# Substitutions in a nanobody against an Acinetobacter hemerythrin-like protein

The starting design was a 126-residue nanobody (VHH) that lay across the helices of a hemerythrin-like domain-containing protein from Acinetobacter. All structures and binding effects described here were computed, not measured.

Target sequence: MNIFEALRESHRIQKDLSEQLIHTSGDTPERRKIFILLKNELFAHAVAEDRYFYIPLMMTDSGLNITRLALAEYQEMEAILNSLEQTDFSHSRWLVLAKRLSETVSGHINQKEQTFFMKAGKILDENQKITLAKKYLSEYKKYKAKQIMSLVG

Starting nanobody: EVQLLESGGGEVQPGGSLRLSCAASGFTLSDFVGSWYRQAPGKQREWVSTIFEGGDLSYAESVKGRFTISRDNAKNTLYLQMSSLRAEDTAVYYCAAIRFNRFGKYKGEPPGTVYWGQGTLVTVKP

Predicted complex (target, then binder):
Amino acid sequence: MNIFEALRESHRIQKDLSEQLIHTSGDTPERRKIFILLKNELFAHAVAEDRYFYIPLMMTDSGLNITRLALAEYQEMEAILNSLEQTDFSHSRWLVLAKRLSETVSGHINQKEQTFFMKAGKILDENQKITLAKKYLSEYKKYKAKQIMSLVG
Amino acid sequence: EVQLLESGGGEVQPGGSLRLSCAASGFTLSDFVGSWYRQAPGKQREWVSTIFEGGDLSYAESVKGRFTISRDNAKNTLYLQMSSLRAEDTAVYYCAAIRFNRFGKYKGEPPGTVYWGQGTLVTVKP
């Protein structure tokens, strides 16, 4: 497994959870649970991705440029998530925002997998791709485990 | 009023030492990844060194063992200690701060924000 395959696994989970979220109605335990699971997946993916994908890429000037642009795409996702946090879960605007989040998540993933991964693949060597995957997965799993412990505590 | 202000450049003999400083104002430098880049006349800008939010360090092969990056959080300042300088180290040196954190509690600058200094010239005499 290389780093791109490892990242795609989290991308599938993000797409699946965002699709589930837009099929919820009203302030229900189901909507709240799916929203927490999606937020947790986004955060665990982002933390591991920063350390073992984006930071290694920024060691070159070309990798810095593409990393800046990729990071800038998260500005809209952050804004939508913040709006969802501050909007009554039963309000009609909540579902409108959730649909926009789902579209933004899917669009970002598609752009990353179609374009960014090709550029990153020219920067990272084959040994790096394998080593980074192992480190990414280990870090990702630690954050997922922390999230479970926080919910139980 | 965000600024990165480099200082400490100048002329040195081969084998000499210089310490570059990059003072940040208007934001907290430790919330960012800090980096040094350089651009020699007629050449593309190249990466020199990076200090990450967690304190990990990385260096370009051409400077490894001769340059040391550090950060003083109390002074909100990034440093580059250069030693064993060579003619090929002659360049304008730029510091940069890059925002990586996202989906967390930090509500300052958006992800992907990059601040650049104006540069400081280092000249190593032939």
């Amino acid at each position: 497994m290389n780093i791109f395959e490892a990242l795609r696994e989290s991308h599938r989970i993000q797409k699946d959870l965002s699709e589930q979220l837009i099929h919820t109605s009203g302030d229900t335990p189901e909507r709240r649970k799916i929203f927490i699971l999606l937020k947790n997946e986004l955060f665990a993916h982002a933390v591991a991705e920063d350390r073992y994908f984006y930071i290694p890429l920024m060691m070159t000037d070309s990798g810095l440029n593409i990393t800046r642009l990729a990071l800038a795409e998260y500005q809209e996702m952050e804004a939508i998530l913040n709006s969802l946090e501050q909007t009554d879960f039963s309000h009609s605007r909540w579902l409108v925002l959730a649909k926009r989040l789902s579209e933004t998540v899917s669009g970002h993933i598609n752009q990353k997998e179609q374009t960014f991964f090709m550029k990153a693949g020219k920067i990272l060597d084959e040994n790096q791709k394998i080593t980074l995957a192992k480190k990414y997965l280990s870090e990702y799993k630690k954050y997922k485990a922390k999230q479970i412990m926080s919910l139980v505590g | 009023e965000v600024q990165l202000l480099e200082s400490g450049g100048g002329e040195v003999q081969p084998g000499g030492s210089l310490r570059l400083s990059c003072a940040a104002s208007g934001f907290t430098l430790s919330d960012f990844v800090g980096s040094w880049y350089r651009q020699a006349p007629g050449k593309q800008r190249e990466w020199v060194s990076t200090i990450f939010e967690g304190g990990d360090l990385s260096y370009a092969e051409s400077v490894k063992g001769r340059f040391t990056i550090s950060r003083d959080n109390a002074k909100n300042t990034l440093y580059l200690q250069m030693s064993s300088l060579r003619a090929e180290d002659t360049a304008v040196y730029y510091c940069a701060a890059i925002r990586f954190n996202r989906f967390g509690k930090y509500k300052g600058e958006p992800p992907g924000t990059v601040y650049w200094g104006q540069g400081t010239l280092v000249t190593v005499k032939p």

Residues are numbered sequentially along each chain, without an antibody scheme. In the binder's CDR3, I98, F100, F103, P111 and V114 rested against the helices, while R102 formed salt bridges with target E49 and D50. In CDR2, F52 touched target I55, and D56 paired with target R51. Framework residues Y37, R45, W47 and W116 met target M58, D61, M59 and L64, respectively.

Each candidate was built on the current lead, meaning the best design so far, and compared with it.

## F103→M

Binder F103, in CDR3, sat among target L42, F43, A46, Y74, M77, E78 and L81, with a backbone hydrogen bond to E78. Methionine left predicted binding about the same. It kept that bond and the packing on L42, Y74 and M77, suggesting that the aromatic ring was dispensable.

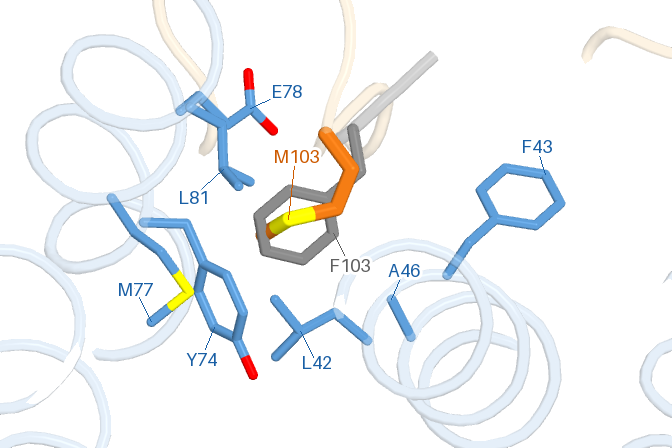
F103→M, with the old side chain in gray, the new one in orange, and target residues including L42, Y74 and M77 in blue. These views use one predicted model apiece and draw its polar contacts as dashes; some don't hold up in repeat predictions, and the text doesn't count them.

## R102→I

Besides pairing with target E49 and D50, CDR3 residue R102 lay against target A46, L71 and Y74. The isoleucine candidate underperformed in silico. It still touched A46, D50 and Y74, but a hydrocarbon side chain cannot form salt bridges, which probably made it a poor partner for this acidic patch.

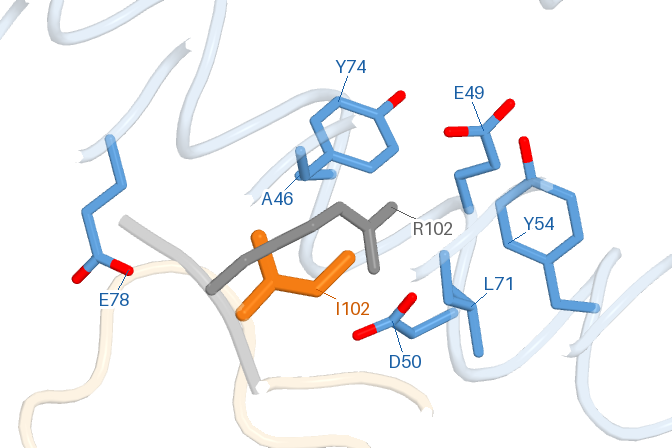
R102→I near target A46, E49, D50 and Y74.

## D56→E

This substitution lengthened the CDR2 acid that paired with target R51. No real change in affinity was expected. Glutamate preserved the salt bridge and added packing against R51, so the pairing seemed to accommodate either length.

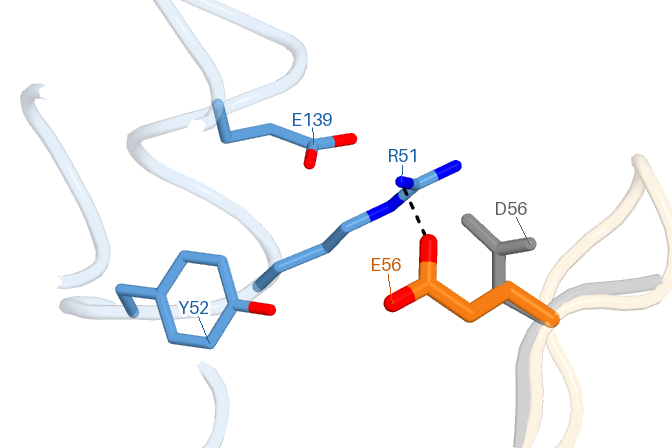
D56→E near target R51, Y52 and E139, with the old binder overlaid on the new pose.

## F103→L

Leucine replaced the CDR3 ring that lay among target F43, Y74, L81 and their neighbors. In silico, the candidate was on a par with the current lead. Leucine only grazed target F43, and the backbone bond to E78 was gone. The contacts did not explain why so much could be lost at so little cost.

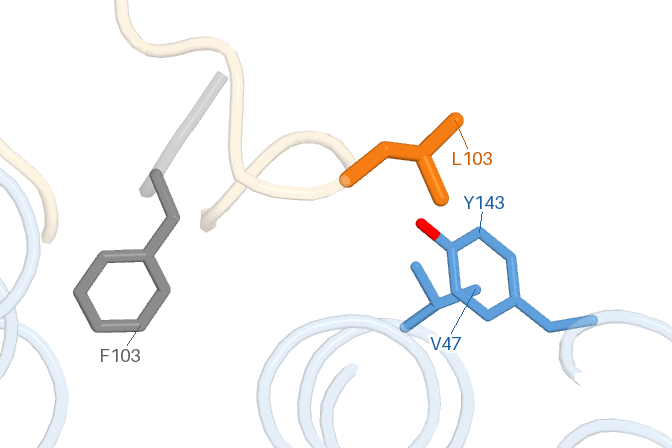
F103→L with target V47 and Y143, the old binder overlaid on the new pose.

## F100→S

CDR3 residue F100, here exchanged for serine, nestled among target D50, Y54, I55, M58 and L71. The substitution was predicted to impair binding. Serine reached only D50, and binder R102 lost its salt bridge to that residue. Despite new contacts from binder V33 and N101, a small polar side chain probably left this largely hydrophobic surface poorly covered.

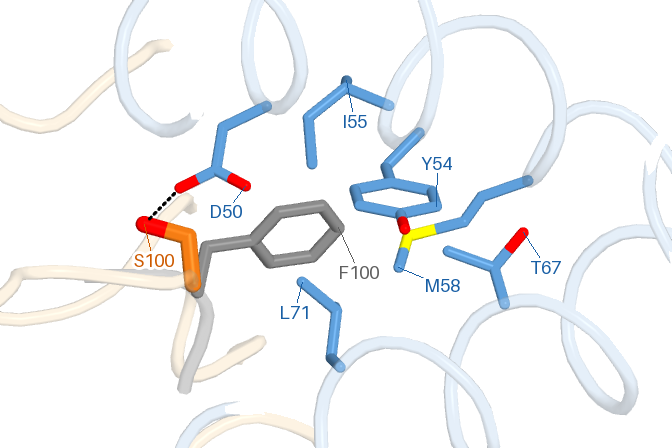
F100→S among target D50, Y54, I55, M58 and L71.

## G104→Y

Tyrosine took the place of a CDR3 glycine that only brushed target E78. Predicted affinity hardly moved. The new ring leaned on target E85, a charged residue that may have offered little reward for aromatic packing.

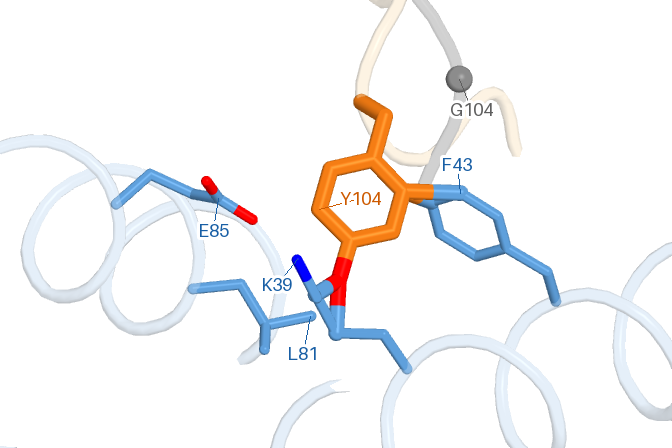
G104→Y near target F43, L81 and E85.

## T50→W

In CDR2, T50 had no lasting contact with the target and was changed to tryptophan. The candidate performed much like the current lead in silico. Tryptophan reached target R51 and I55, while binder F100 lost touch with target Y54, so the gain and loss may have canceled.

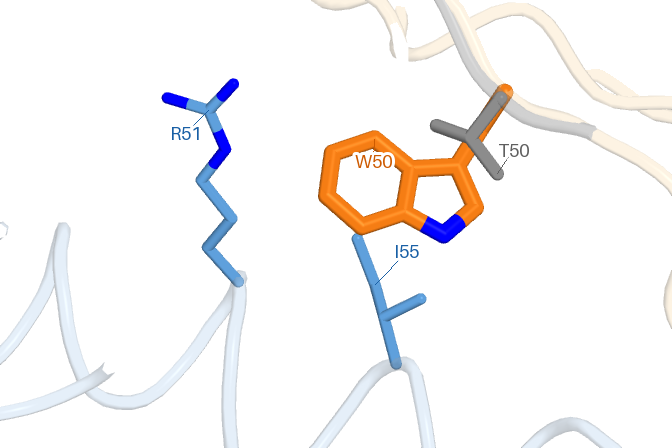
T50→W near target R51 and I55, with the old binder overlaid on the new pose.

## D56→R

Arginine reversed the charge of binder D56, the salt-bridge partner of target R51. Binding was predicted to stay about the same. The arginine sat near the like charges of target R51 and K142 but paired with target E139. This mixed patch apparently offered a partner to either charge.

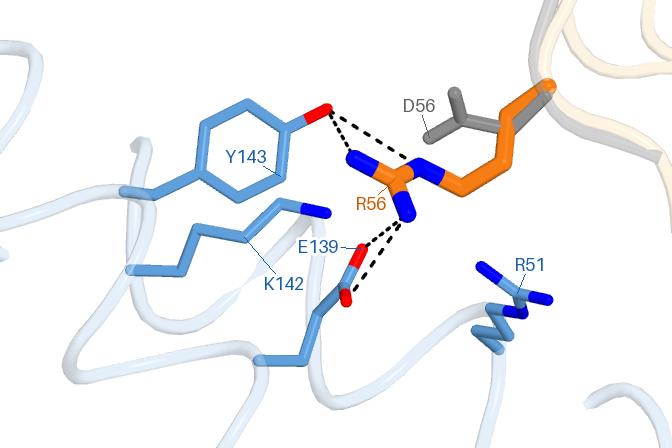
D56→R near target R51, E139 and K142, with the old binder overlaid on the new pose.

## G54→D

Aspartate replaced G54, a CDR2 residue with no stable target contact. This candidate outperformed the starting design in silico by a wide margin and became the current lead, so D54 was carried forward.

The new acid joined binder D56 in pairing with target R51, and the pose shifted. Binder V33, Y37 and F52 gained packing on target I55, M59 and Y52, respectively. Meanwhile, binder R45 lost its bridge to target D61, and binder F103 left target A46 and Y74. The added salt bridge probably anchored CDR2 in a position that also suited the nearby hydrophobic contacts.

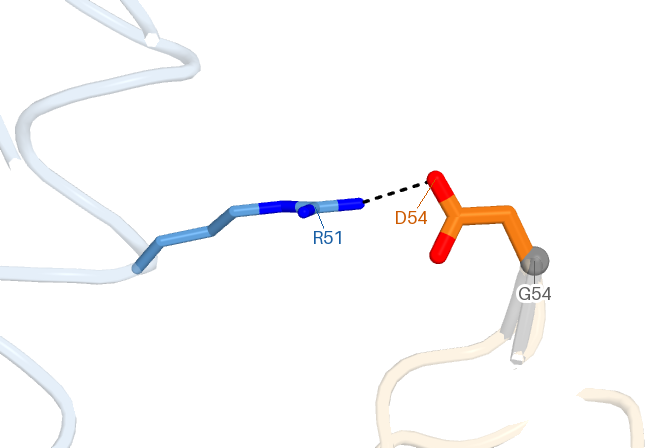
G54→D beside target R51, with the old binder overlaid on the new pose.

## E53→D

The neighboring CDR2 residue, E53, made no persistent target contact and was shortened to aspartate. This was expected to reduce affinity sharply. Aspartate made no such contact either, but the pose moved, and the packing recently gained by binder V33, Y37 and F52 disappeared. Direct contacts did not explain the shift, though an effect on loop shape was possible.

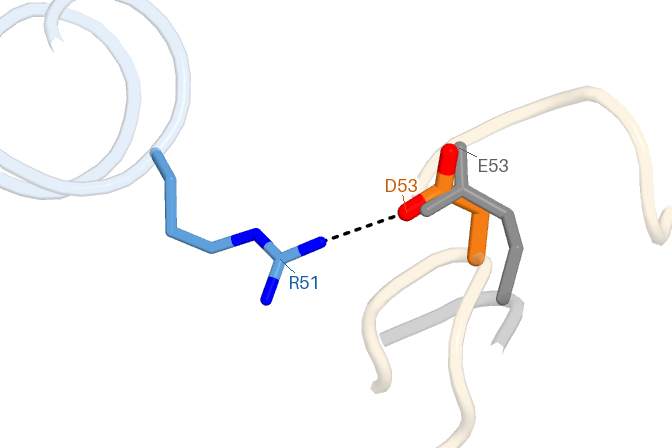
E53→D with target R51.

## D54→R

Binder D54, which paired with target R51, was changed to arginine. The candidate underperformed badly in silico. Arginine packed against and hydrogen-bonded to target Y143, but it put a positive charge beside R51, and the same V33, Y37 and F52 packing was lost from the binder. Trading attraction for repulsion likely outweighed the new contact.

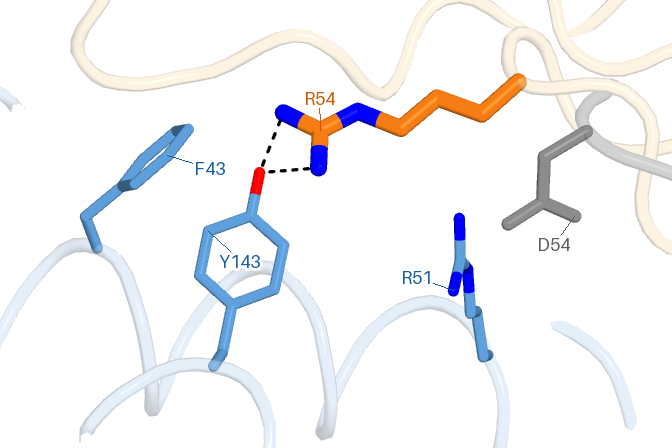
D54→R near target F43, R51 and Y143.

## D56→L

In the current lead, binder D56 paired with target R51 while lying near the like charge of target E139. Leucine was predicted to impair binding. It made only glancing contact with target R51 and Y52. Glutamate and arginine had each kept a salt bridge here, so having a charged partner may have mattered, although both were tested before D54 was present.

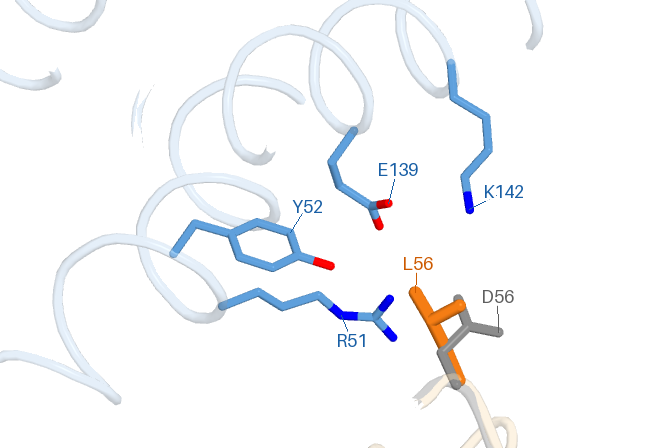
D56→L near target R51, Y52 and E139.

## F100→K

Lysine replaced the CDR3 ring that covered target D50, Y54, I55, M58 and L71. A large reduction in affinity was expected. Lysine scarcely reached D50, the pose shifted, and binder R102 again lost its bridge to D50. As with serine, the result suggested that the ring both filled a hydrophobic site and helped position R102.

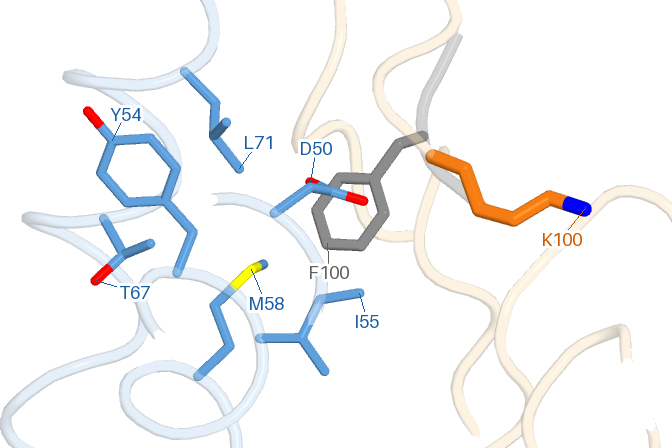
F100→K among target D50, Y54, I55, M58 and L71.

## D54→Y

This candidate exchanged binder D54, the partner of target R51, for tyrosine. It was predicted to impair binding severely. The ring settled on target V47 in a shifted pose, without the salt bridge or the packing that had accompanied it. Glycine, arginine and tyrosine all fell far short of aspartate, pointing to negative charge as the useful property.

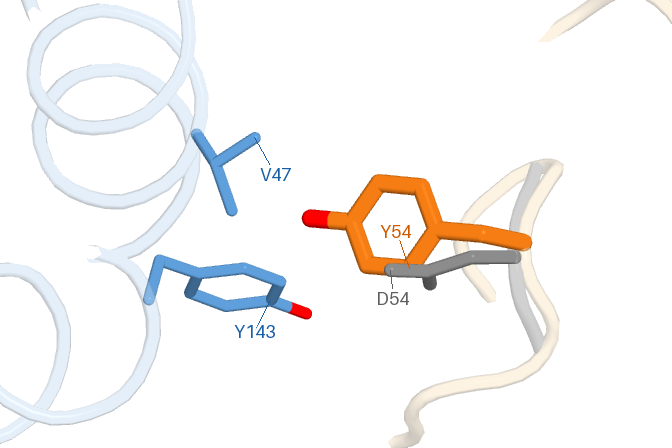
D54→Y near target V47 and Y143, with the old binder overlaid on the new pose.

## R102→T

Binder R102 now bridged target D50 and E78 and lay against A46 and Y74. With threonine there, the candidate greatly underperformed the current lead in silico. The short side chain merely skimmed E78, and binder S58 lost a hydrogen bond to target K135. Like isoleucine, threonine presumably lacked the reach and charge that these acids called for.

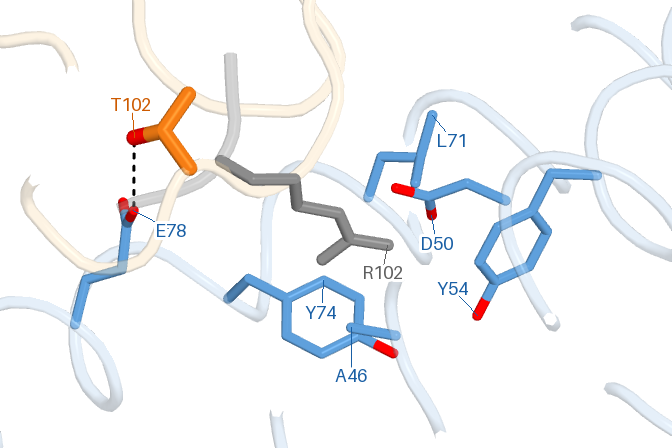
R102→T near target A46, D50, Y74 and E78.

## G112→L

Leucine replaced G112, a CDR3 residue in faint contact with target L71. The substitution was expected to enhance affinity, and the candidate, carrying both D54 and L112, became the current lead. Leucine packed against target M58, T67 and L71 and made a backbone hydrogen bond to target R68. It probably extended the hydrophobic cover beside binder F100, and no other contacts were given up.

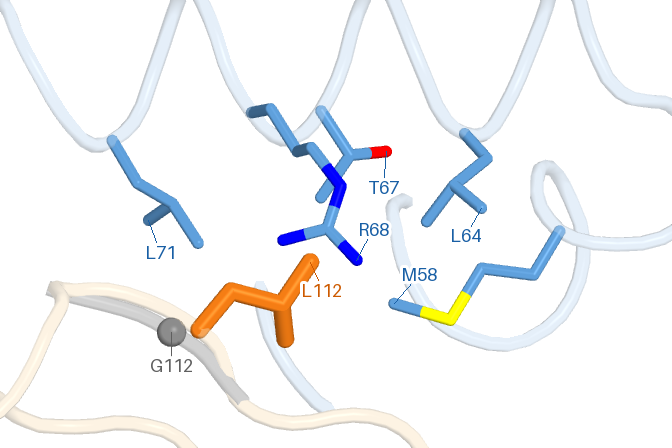
G112→L among target M58, T67, R68 and L71.

## Y59→F

CDR2 residue Y59 made a backbone hydrogen bond to target K135, and phenylalanine removed its side-chain hydroxyl. Predicted binding was essentially unchanged, so the current lead kept tyrosine. F59 had no sustained target contact, while binder T50 gained packing on target I55. The lost bond seemed either minor or offset.

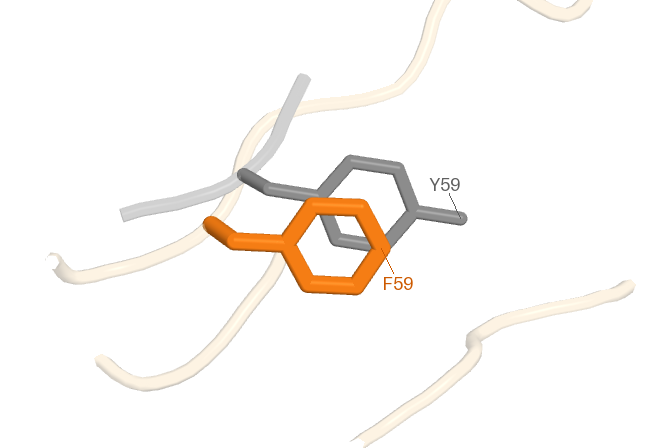
Y59→F, with no target residue close enough to be drawn.

## F103→Y

Tyrosine added a hydroxyl to binder F103, which now touched target F43, E78 and L81 and retained its backbone bond to E78. The candidate matched the current lead in silico and was not carried forward. All those contacts persisted, and the hydroxyl apparently added nothing useful.

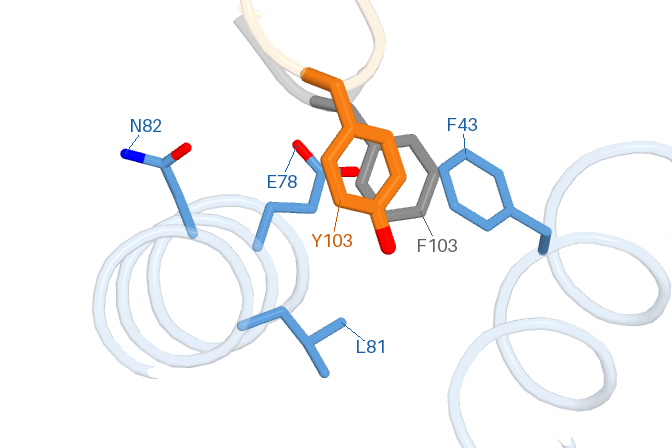
F103→Y near target F43, E78, L81 and N82.

## The design with G54→D and G112→L

The best design overall differed from the start by G54→D and G112→L. It far outperformed the starting nanobody in silico, and its interface was predicted with confidence.

Final nanobody: EVQLLESGGGEVQPGGSLRLSCAASGFTLSDFVGSWYRQAPGKQREWVSTIFEDGDLSYAESVKGRFTISRDNAKNTLYLQMSSLRAEDTAVYYCAAIRFNRFGKYKGEPPLTVYWGQGTLVTVKP

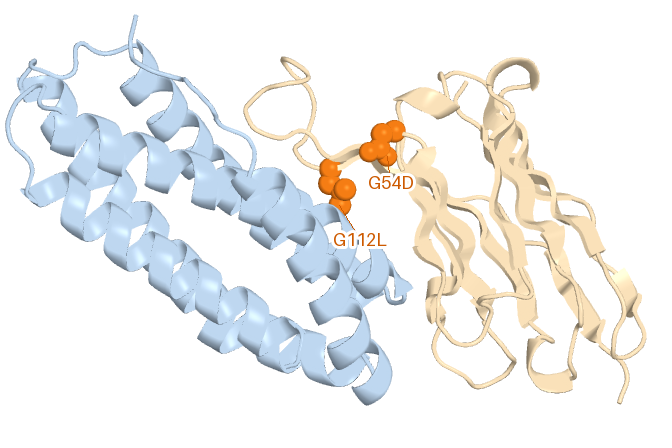
The final complex, with the target in pale blue, the binder in pale orange, and the side chains from G54→D and G112→L as orange spheres.

## What this target wants from a binder

The predictions favored a hydrophobic center flanked by complementary charges. At the center, binder F100 covered target Y54, I55, M58 and L71, and a leucine at binder position 112 extended that cover to target T67. On one side, target R51 was best met by aspartate at binder position 54, supported by a charged residue at 56. On the other, target D50 and E78 were best served by the long, positive side chain of binder R102.

Within the binder, the predictions argued against small polar or charged residues at 100, short neutral ones at 102, glycine, arginine or tyrosine at 54, and leucine at 56. They also favored keeping E53, even though it had no stable target contact. Position 103 accepted methionine, leucine and tyrosine, while added aromatic bulk at 50 or 104 brought no gain. Extra contact was predicted to help where it supplied an acid for target R51 or a nonpolar partner for the surface around target M58 and L71.